Swapping side chains on a minibinder for an ANTAR domain-containing protein

The target was an ANTAR domain-containing protein from Nonomuraea.

Target sequence: MTRLPAGSENLTMYCVLIVVDTPGRRVSGARLRAALTDSAAGNDRTEHIFMDVRDGLLALVLYLRAADLDVARLKAEQLCRRAMAVATPPDALWMIRSTTVL

Starting binder: DNKFIIFIIIALLKGIIFTIEYLIKEYNDDDLNELLKKVKKIYDKFKSNSSDDEDEDKEEIKKVLKIIKKLLKKIKKQIEKILKEIEKKKKKK

A model of the two together, with the target as the first chain:
Amino acid sequence: MTRLPAGSENLTMYCVLIVVDTPGRRVSGARLRAALTDSAAGNDRTEHIFMDVRDGLLALVLYLRAADLDVARLKAEQLCRRAMAVATPPDALWMIRSTTVL
Amino acid sequence: DNKFIIFIIIALLKGIIFTIEYLIKEYNDDDLNELLKKVKKIYDKFKSNSSDDEDEDKEEIKKVLKIIKKLLKKIKKQIEKILKEIEKKKKKK
């Protein structure tokens, strides 16, 4: 546990769009929102999350603070993968189609 | 592929609207009401103008993407401003 992470004052706000393919499955929005909230509370500087669930596709827009663009992308993808692992069964087929820092 | 890009644009515009509504309600940021009206108009127009004409769609896509980029910059700055004010209030306690 880190009480004072290095470089916390050098964080920049990033907006990250993640598109997830969810073929043959409609992801529960309520379950995913809960998973995203729990995952974000753990160790991320995630300030706001929007999600749009469609048949076969999921869009996540994440507003988070990070030291740079590469860290923002990594944190957003980690958050997405953790949340999807909790919100979907272990045999669910899904993959991140794209991650775009806006 | 225009169909995928159109999906992205719709998701981004819905996300921008949701974020602006959140900021207005949760942080009493009434200065964003005019922006919300403008973004809803852009969303409604883009959604209704999505047609089978690929050339017309390409021009509309380019215009909307430029607008989205400007909107996201403005929203990020507003969120940073709000978070900075919240941090100041917490330190006074």
């Amino acid at each position: 546990m880190t009480r004072l992470p290095a470089g916390s004052e050098n964080l920049t706000m990033y907006c990250v769009l993640i598109v997830v393919d969810t073929p043959g499955r409609r992801v529960s929005g309520a379950r995913l929102r809960a998973a995203l909230t729990d995952s974000a509370a753990g160790n991320d500087r995630t300030e706001h999350i929007f999600m749009d669930v469609r048949d076969g596709l999921l869009a996540l827009v994440l507003y988070l603070r990070a030291a740079d663009l590469d860290v923002a992308r990594l944190k957003a993808e980690q958050l997405c993968r953790r949340a999807m692992a909790v919100a979907t069964p272990p045999d669910a087929l899904w993959m991140i189609r794209s991650t775009t820092v806006l | 592929d225009n169909k995928f890009i159109i999906f992205i644009i719709i998701a981004l515009l819905k996300g921008i609207i949701f974020t602006i509504e959140y900021l207005i309600k949760e942080y009493n940021d009434d200065d964003l009401n005019e922006l919300l009206k403008k973004v809803k108009k852009i969303y409604d127009k883009f959604k209704s103008n999505s047609s089978d004409d690929e050339d017309e769609d390409k021009e509309e896509i380019k215009k909307v993407l430029k607008i989205i980029k400007k909107l996201l910059k403005k929203i990020k700055k507003q969120i940073e401003k709000i978070l900075k004010e919240i941090e100041k209030k917490k330190k006074k306690k």

All structures and binding effects described here come from computation, not from measurement.

The first step, F7A+I79V, was predicted to reduce affinity sharply against the reference, meaning the best design so far, here the starting binder. F7, on the binder's first helix, had rested against the target's R54, L57 and A59, while I79, on the third helix, met its M13 and Y63. With both shortened, no reliable bound structure emerged. Lost hydrophobic surface was a likely cause, though neither swap could be singled out.

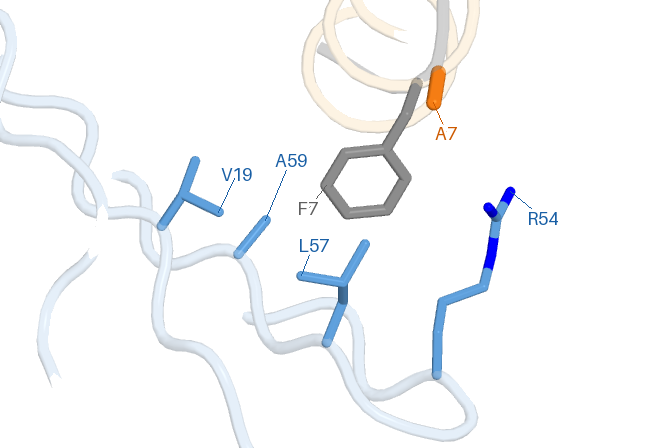
F7A overlaid on the earlier pose near V19, R54, L57 and A59, with the old side chain gray, the new one orange and target residues blue. Dashes in these pictures mark polar contacts in a single prediction; only those that persist from model to model count as bonds in the text.

What I10L+K14H+T19I did in the second step was greatly reduce predicted binding. On the first helix, I10 had only grazed the target's R54, but K14 had lain against its F50 and formed a salt bridge with D52, and T19 had hydrogen-bonded to its H48. The variant could not be placed with confidence. Histidine is mostly uncharged and isoleucine has no hydroxyl, so losing those polar interactions may have contributed.

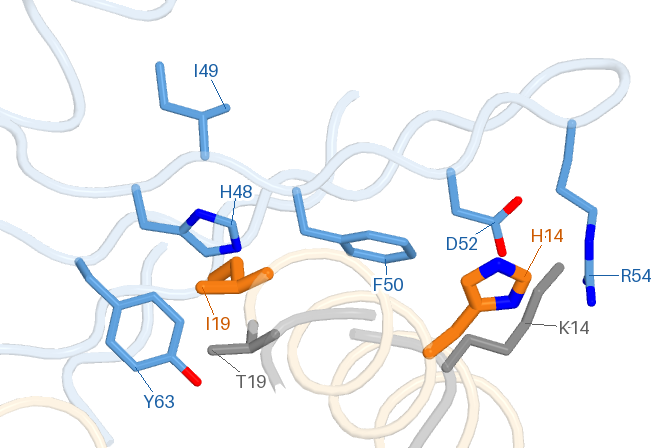
T19I and K14H overlaid on the earlier pose, with target H48, F50, D52, R54 and Y63.

Compared with the reference, F4W+L12F+G15N produced far looser binding in the model. The binder's F4 had touched the target's V19 and R97, L12 had met its L17 and L102, and G15 had sat just within reach of its F50. All the replacements added bulk to the first helix, so crowding was plausible, but the resulting pose was too uncertain to show it.

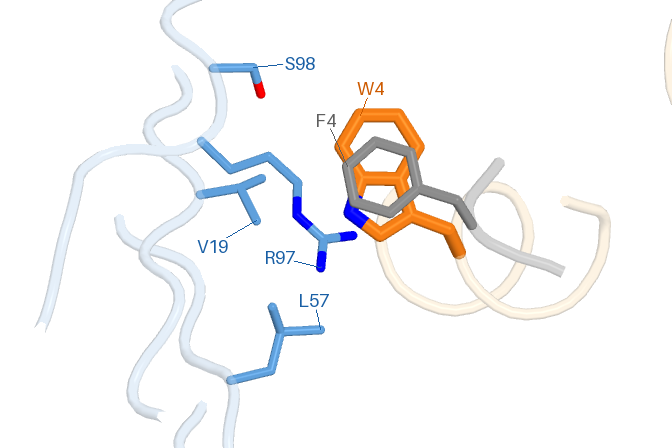
F4W beside target V19, L57, R97 and S98.

Swapping in L72R+I75V left a much weaker predicted binder, with no dependable pose. These third-helix positions had covered the target's L102 and Y63, respectively. Arginine brought charge to a greasy contact and valine shortened the reach toward an aromatic ring, and either could have been costly.

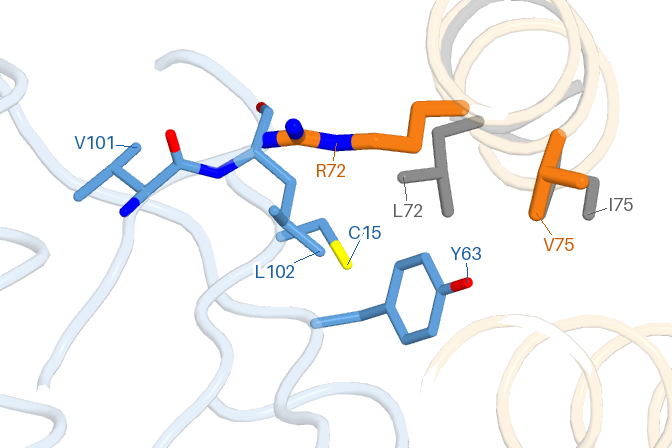
L72R and I75V overlaid on the earlier pose, with target C15, Y63, V101 and L102.

The I79F substitution enhanced predicted affinity. Phenylalanine kept the isoleucine's contacts with the target's M13 and Y63 and also reached H48. A broad, flat ring probably covered this patch of methionine and aromatic side chains more fully. The swap was carried into the reference.

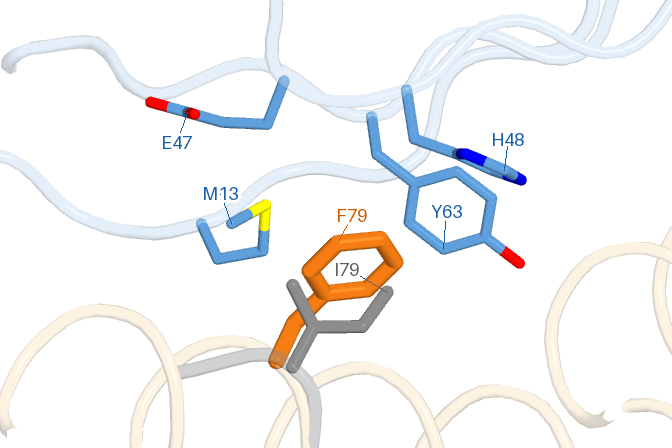
I79F among target M13, E47, H48 and Y63.

Next, K76Q lowered computed binding. The third-helix lysine had touched the target's M13 and donated a hydrogen bond to the backbone of L102. Glutamine stayed against M13 and bonded to that residue's backbone instead, while the binder's F4 picked up the target's L57. The exchange apparently did not make up for losing a long, charged link to L102, and K76 stayed.

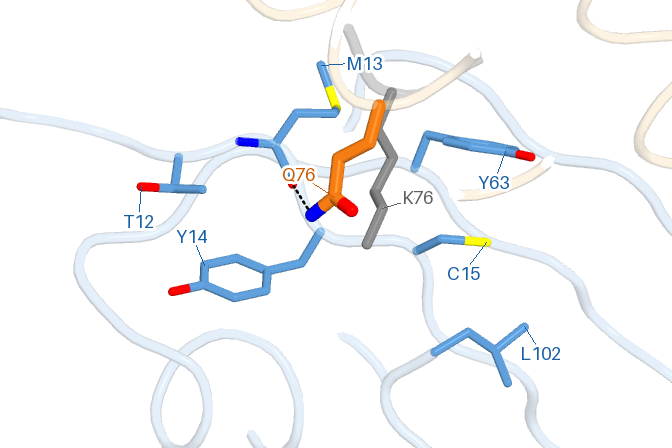
K76Q with target M13, Y14, C15, Y63 and L102.

Relative to the reference, L72I+E80Q gave tighter predicted binding. Isoleucine at binder position 72 held on to the target's L102 and added C15. Glutamine at 80 still leaned on the target's M13 but lacked the glutamate's hydrogen bond to its backbone. Better hydrophobic fit or the removal of a negative charge might have helped. The swaps were not tested apart, and both joined the reference.

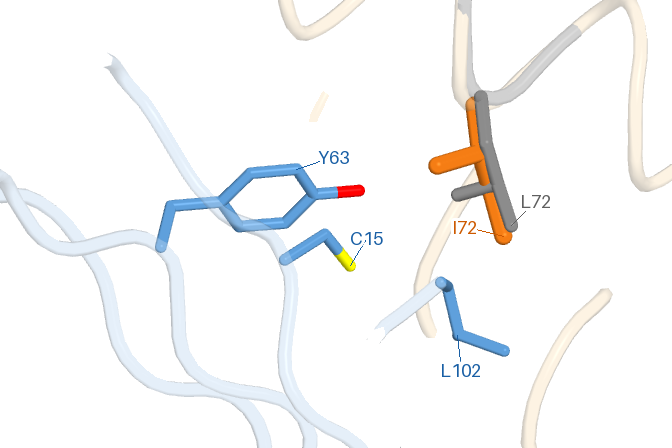
L72I next to target C15, Y63 and L102.

Putting in F4T left the binder about as good as before in the prediction. The ring had lain across the target's V19, L57 and R97, whereas threonine only brushed the last two. Nearby, the binder's I8 traded L17 for V19, and its F7 and A11 gained contact with the target's D52. That adjustment may have offset the missing ring. The reference kept F4.

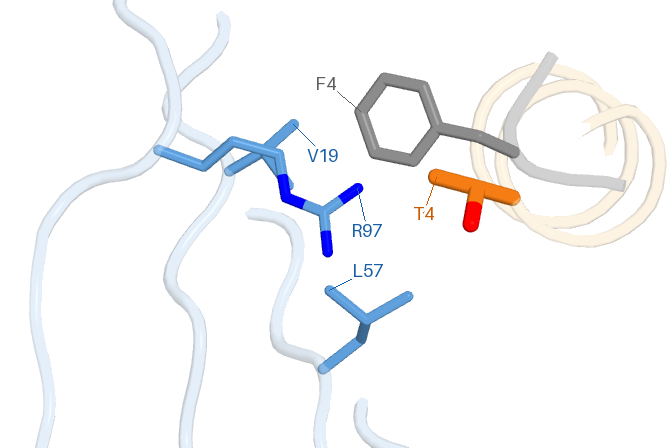
F4T near target V19, L57 and R97.

The K76Q substitution, now made on the updated reference, reduced predicted affinity. Here lysine ran along the target's M13, Y14, C15 and Y63 and bonded to the L102 backbone. Glutamine lost Y14 and that bond, although the binder's E87 gained a salt bridge to the target's R65. The lost link to L102 was common to both K76Q steps, strengthening the case that it mattered.

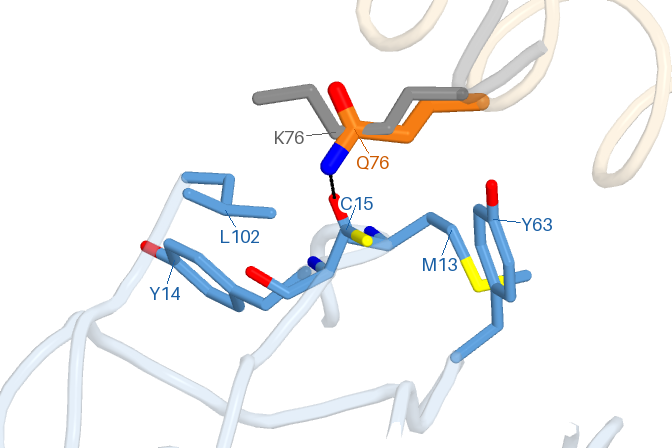
K76Q alongside target M13, Y14, C15, Y63 and L102.

What F7L+K14Y+F18M did was cut modelled binding drastically, leaving no trustworthy complex. Together the swaps removed the first helix's ring against the target's R54, L57 and A59, its salt bridge to D52, and its ring against H48 and F50. Tyrosine could not supply the lysine's charge, but the damage could not be pinned on any one swap.

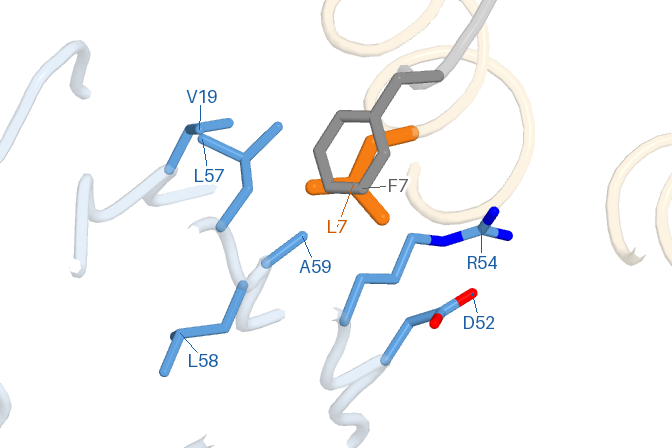
F7L with target V19, D52, R54, L57, L58 and A59.

Set against the reference, G15L produced much looser predicted binding. Where glycine had scarcely reached the target's F50, leucine pressed on F50 and V61. However, the binder's F18 and T19 both lost touch with the target's H48, and T19's hydrogen bond went too. Leucine seemed too large for the gap, making its own contacts at its neighbors' expense.

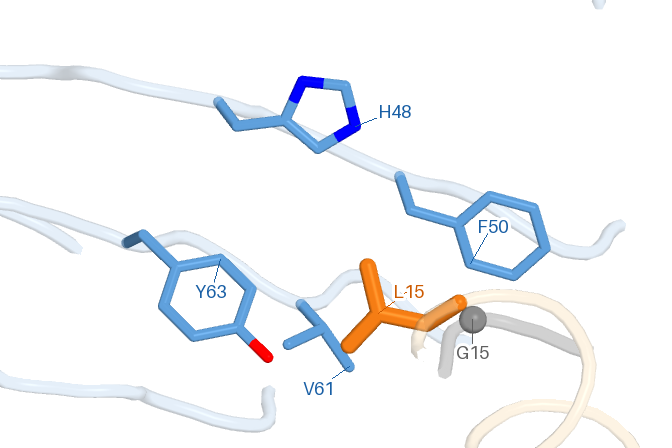
G15L among target H48, F50, V61 and Y63.

Swapping in I10M+F79D left a far weaker binder by prediction. Methionine at 10 found no lasting partner, where isoleucine had grazed the target's R54. Aspartate at 79 kept M13 but gave up the ring's contacts with the target's E47, H48 and Y63, pairing instead with R3 and R65. The binder shifted, and despite some new contacts at F7 and L12, its F18 left F50, I75 left Y63 and K76 left C15. The salt bridges probably made a poor substitute for aromatic packing.

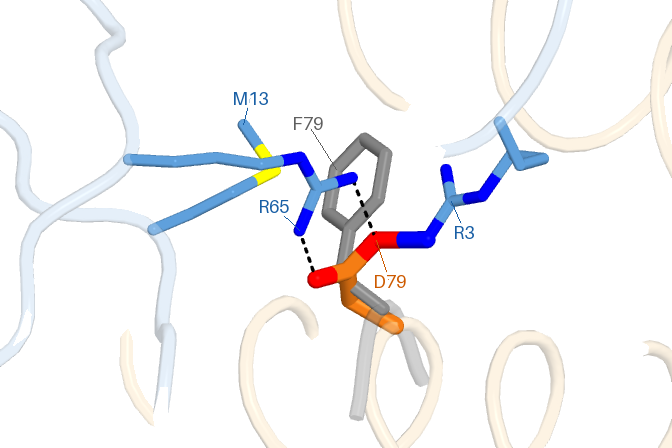
F79D with target R3, M13 and R65, the old binder overlaid on the new pose.

The F7L+A11K+L12A combination strongly reduced computed affinity and gave no convincing bound arrangement. It shrank the first helix's F7, which had faced the target's R54, L57 and A59, and L12, which had faced L17. It also put a long, charged lysine where A11 had lightly touched the target's F50, D52 and A59. Thinner packing and crowding were both possible explanations.

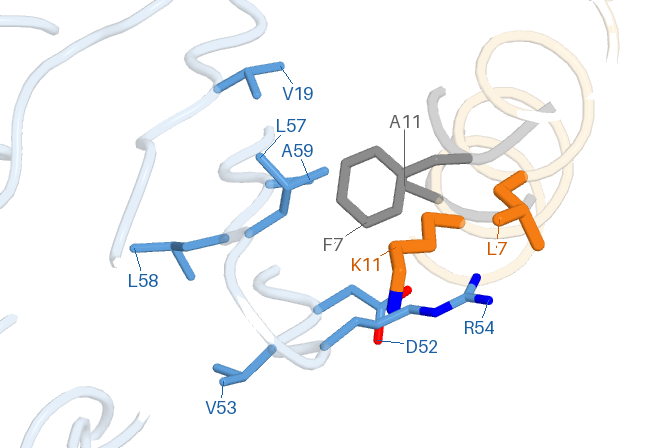
F7L and A11K overlaid on the earlier pose, with target D52, R54, L57 and A59.

On its own, I75R caused a steep fall in predicted binding, and the binder no longer settled into a credible pose. Isoleucine had sat against the target's Y63. Arginine can pair with aromatic rings, but here its length and charge presumably did not fit a spot suited to a compact hydrophobic side chain.

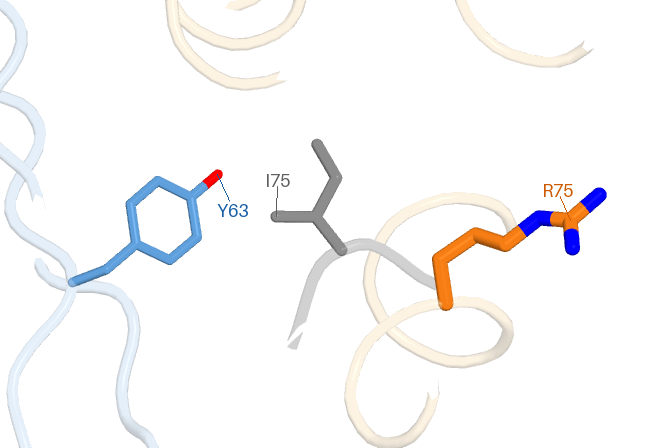
I75R overlaid on the earlier pose beside target Y63.

Compared with the reference, K76A+F79M+Q80F yielded looser modelled binding. Alanine kept only the target's M13, losing Y14, C15, Y63 and the bond to L102. Methionine preserved the ring's contacts except E47, and phenylalanine at 80 added R65 to its M13 contact. The binder's L83 lost R65 while E87 gained a salt bridge to it. The decline fitted the earlier cost of replacing K76, although the other swaps may have shared in it.

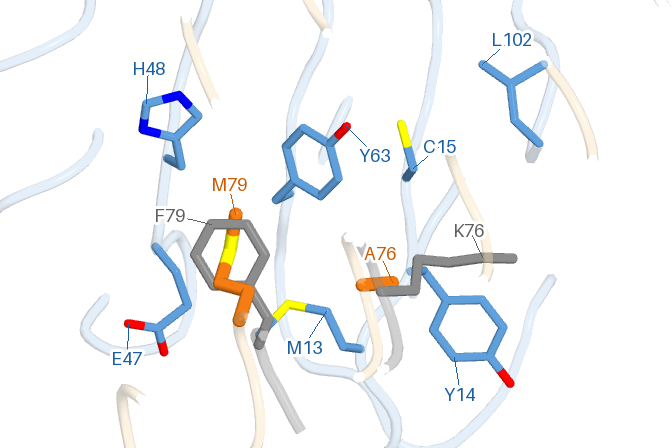
F79M and K76A with target M13, Y14, C15, E47, H48, Y63 and L102.

Bringing in F4H+L12K+L83H made for a much poorer predicted binder, whose position on the target was unresolved. The binder's F4 had met the target's V19, L57 and R97, L12 its L17, and L83 its R65. Since position 4 had tolerated threonine, lysine facing the greasy L17 was a reasonable suspect, but neither histidine could be cleared.

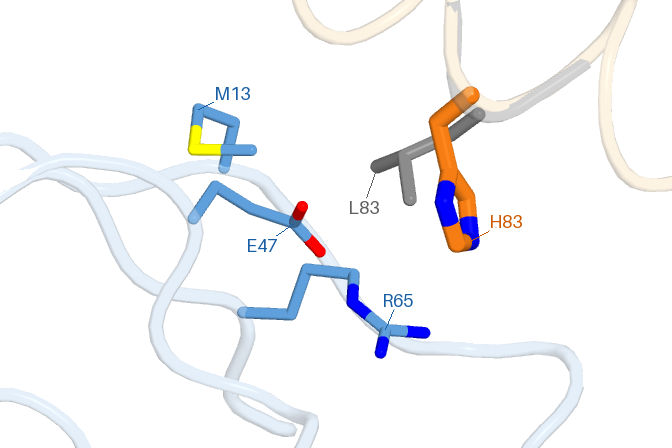
L83H overlaid on the earlier pose, with target M13, E47 and R65.

The G15S+F18D+L83I substitutions enhanced predicted affinity. Serine reached the target's F50 and V61, as leucine had, but with much less bulk. Aspartate at 18 stayed against F50 and replaced the ring's packing on H48 with a hydrogen bond, while the binder's T19 lost its own bond to that histidine. On the third helix, isoleucine at 83 kept the target's R65 and added E47. No swap could be credited alone, and all three entered the reference.

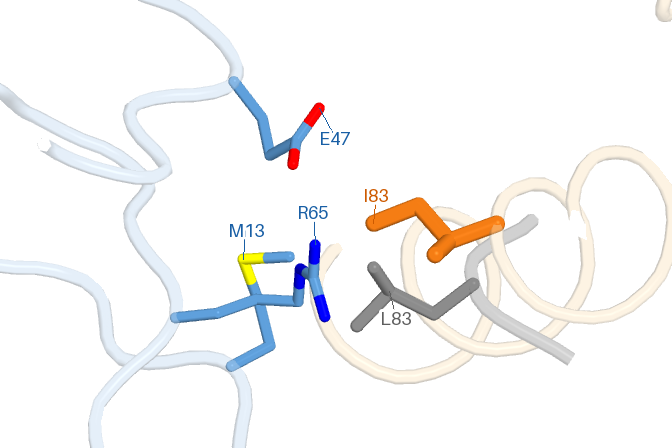
L83I with target M13, E47 and R65.

What F4T+S50D did was leave predicted binding roughly where it was. Threonine exchanged the ring's packing on the target's V19 and R97 for a hydrogen bond to R97. Binder position 50, in a loop, stayed clear of the target either way. The binder's F7 gained the target's D52 and L58, while I8 lost L17 and K14 lost its packing on D52. These changes appeared to balance, and neither swap was kept.

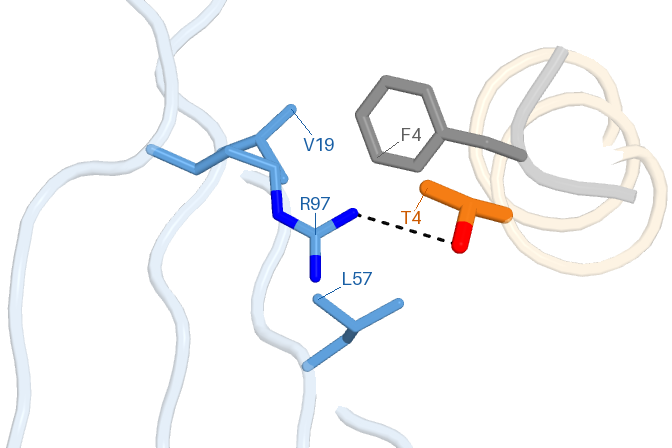
F4T facing target V19, L57 and R97.

The best design overall therefore carried G15S+F18D+L72I+I79F+E80Q+L83I. It was predicted to bind far better than the starting binder, and its interface was modelled with confidence.

Final binder: DNKFIIFIIIALLKSIIDTIEYLIKEYNDDDLNELLKKVKKIYDKFKSNSSDDEDEDKEEIKKVLKIIKKLIKKIKKQFQKIIKEIEKKKKKK

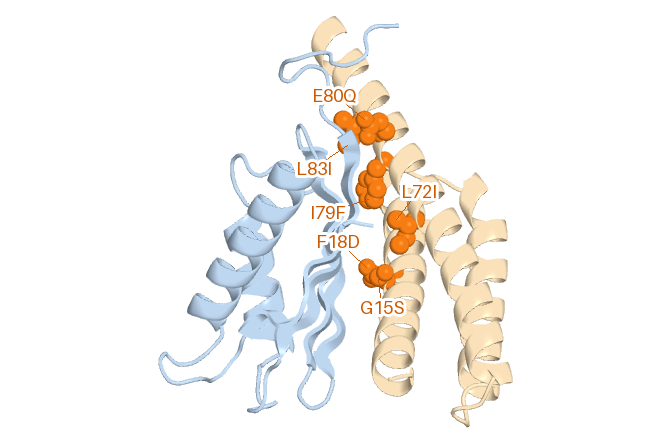
The whole final complex, with the target pale blue, the binder pale orange and the side chains that differ from the start as orange spheres.

For this target, the predictions favored two helices laid across its strands, with hydrophobic contacts and a few well-placed polar ones. The clearest preferences were on the binder's third helix: an aromatic ring at 79 over the target's M13 and Y63, a compact hydrophobic residue at 75 against Y63, and lysine at 76 reaching the L102 backbone. Isoleucines at 72 and 83 and glutamine at 80 accompanied predicted gains, though only in combination.

On the first helix, the favored design had a small residue at 15 against the target's F50 and V61, and a hydrogen-bonding aspartate at 18 beside H48, with T19 and Y22 also touching that histidine. It retained F7 against the target's L57 and A59, I8 and L12 against L17, and K14 paired with D52. Every variant that changed F7, L12 or K14 fared badly in the models, though always with other swaps present. Position 4 was more forgiving, accepting phenylalanine or threonine.

The predictions argued against leucine-sized bulk at 15, arginine at 75 and replacing K76, and less directly against charge at 12, 72 or 79. They favored new contacts that left the surrounding interface in place.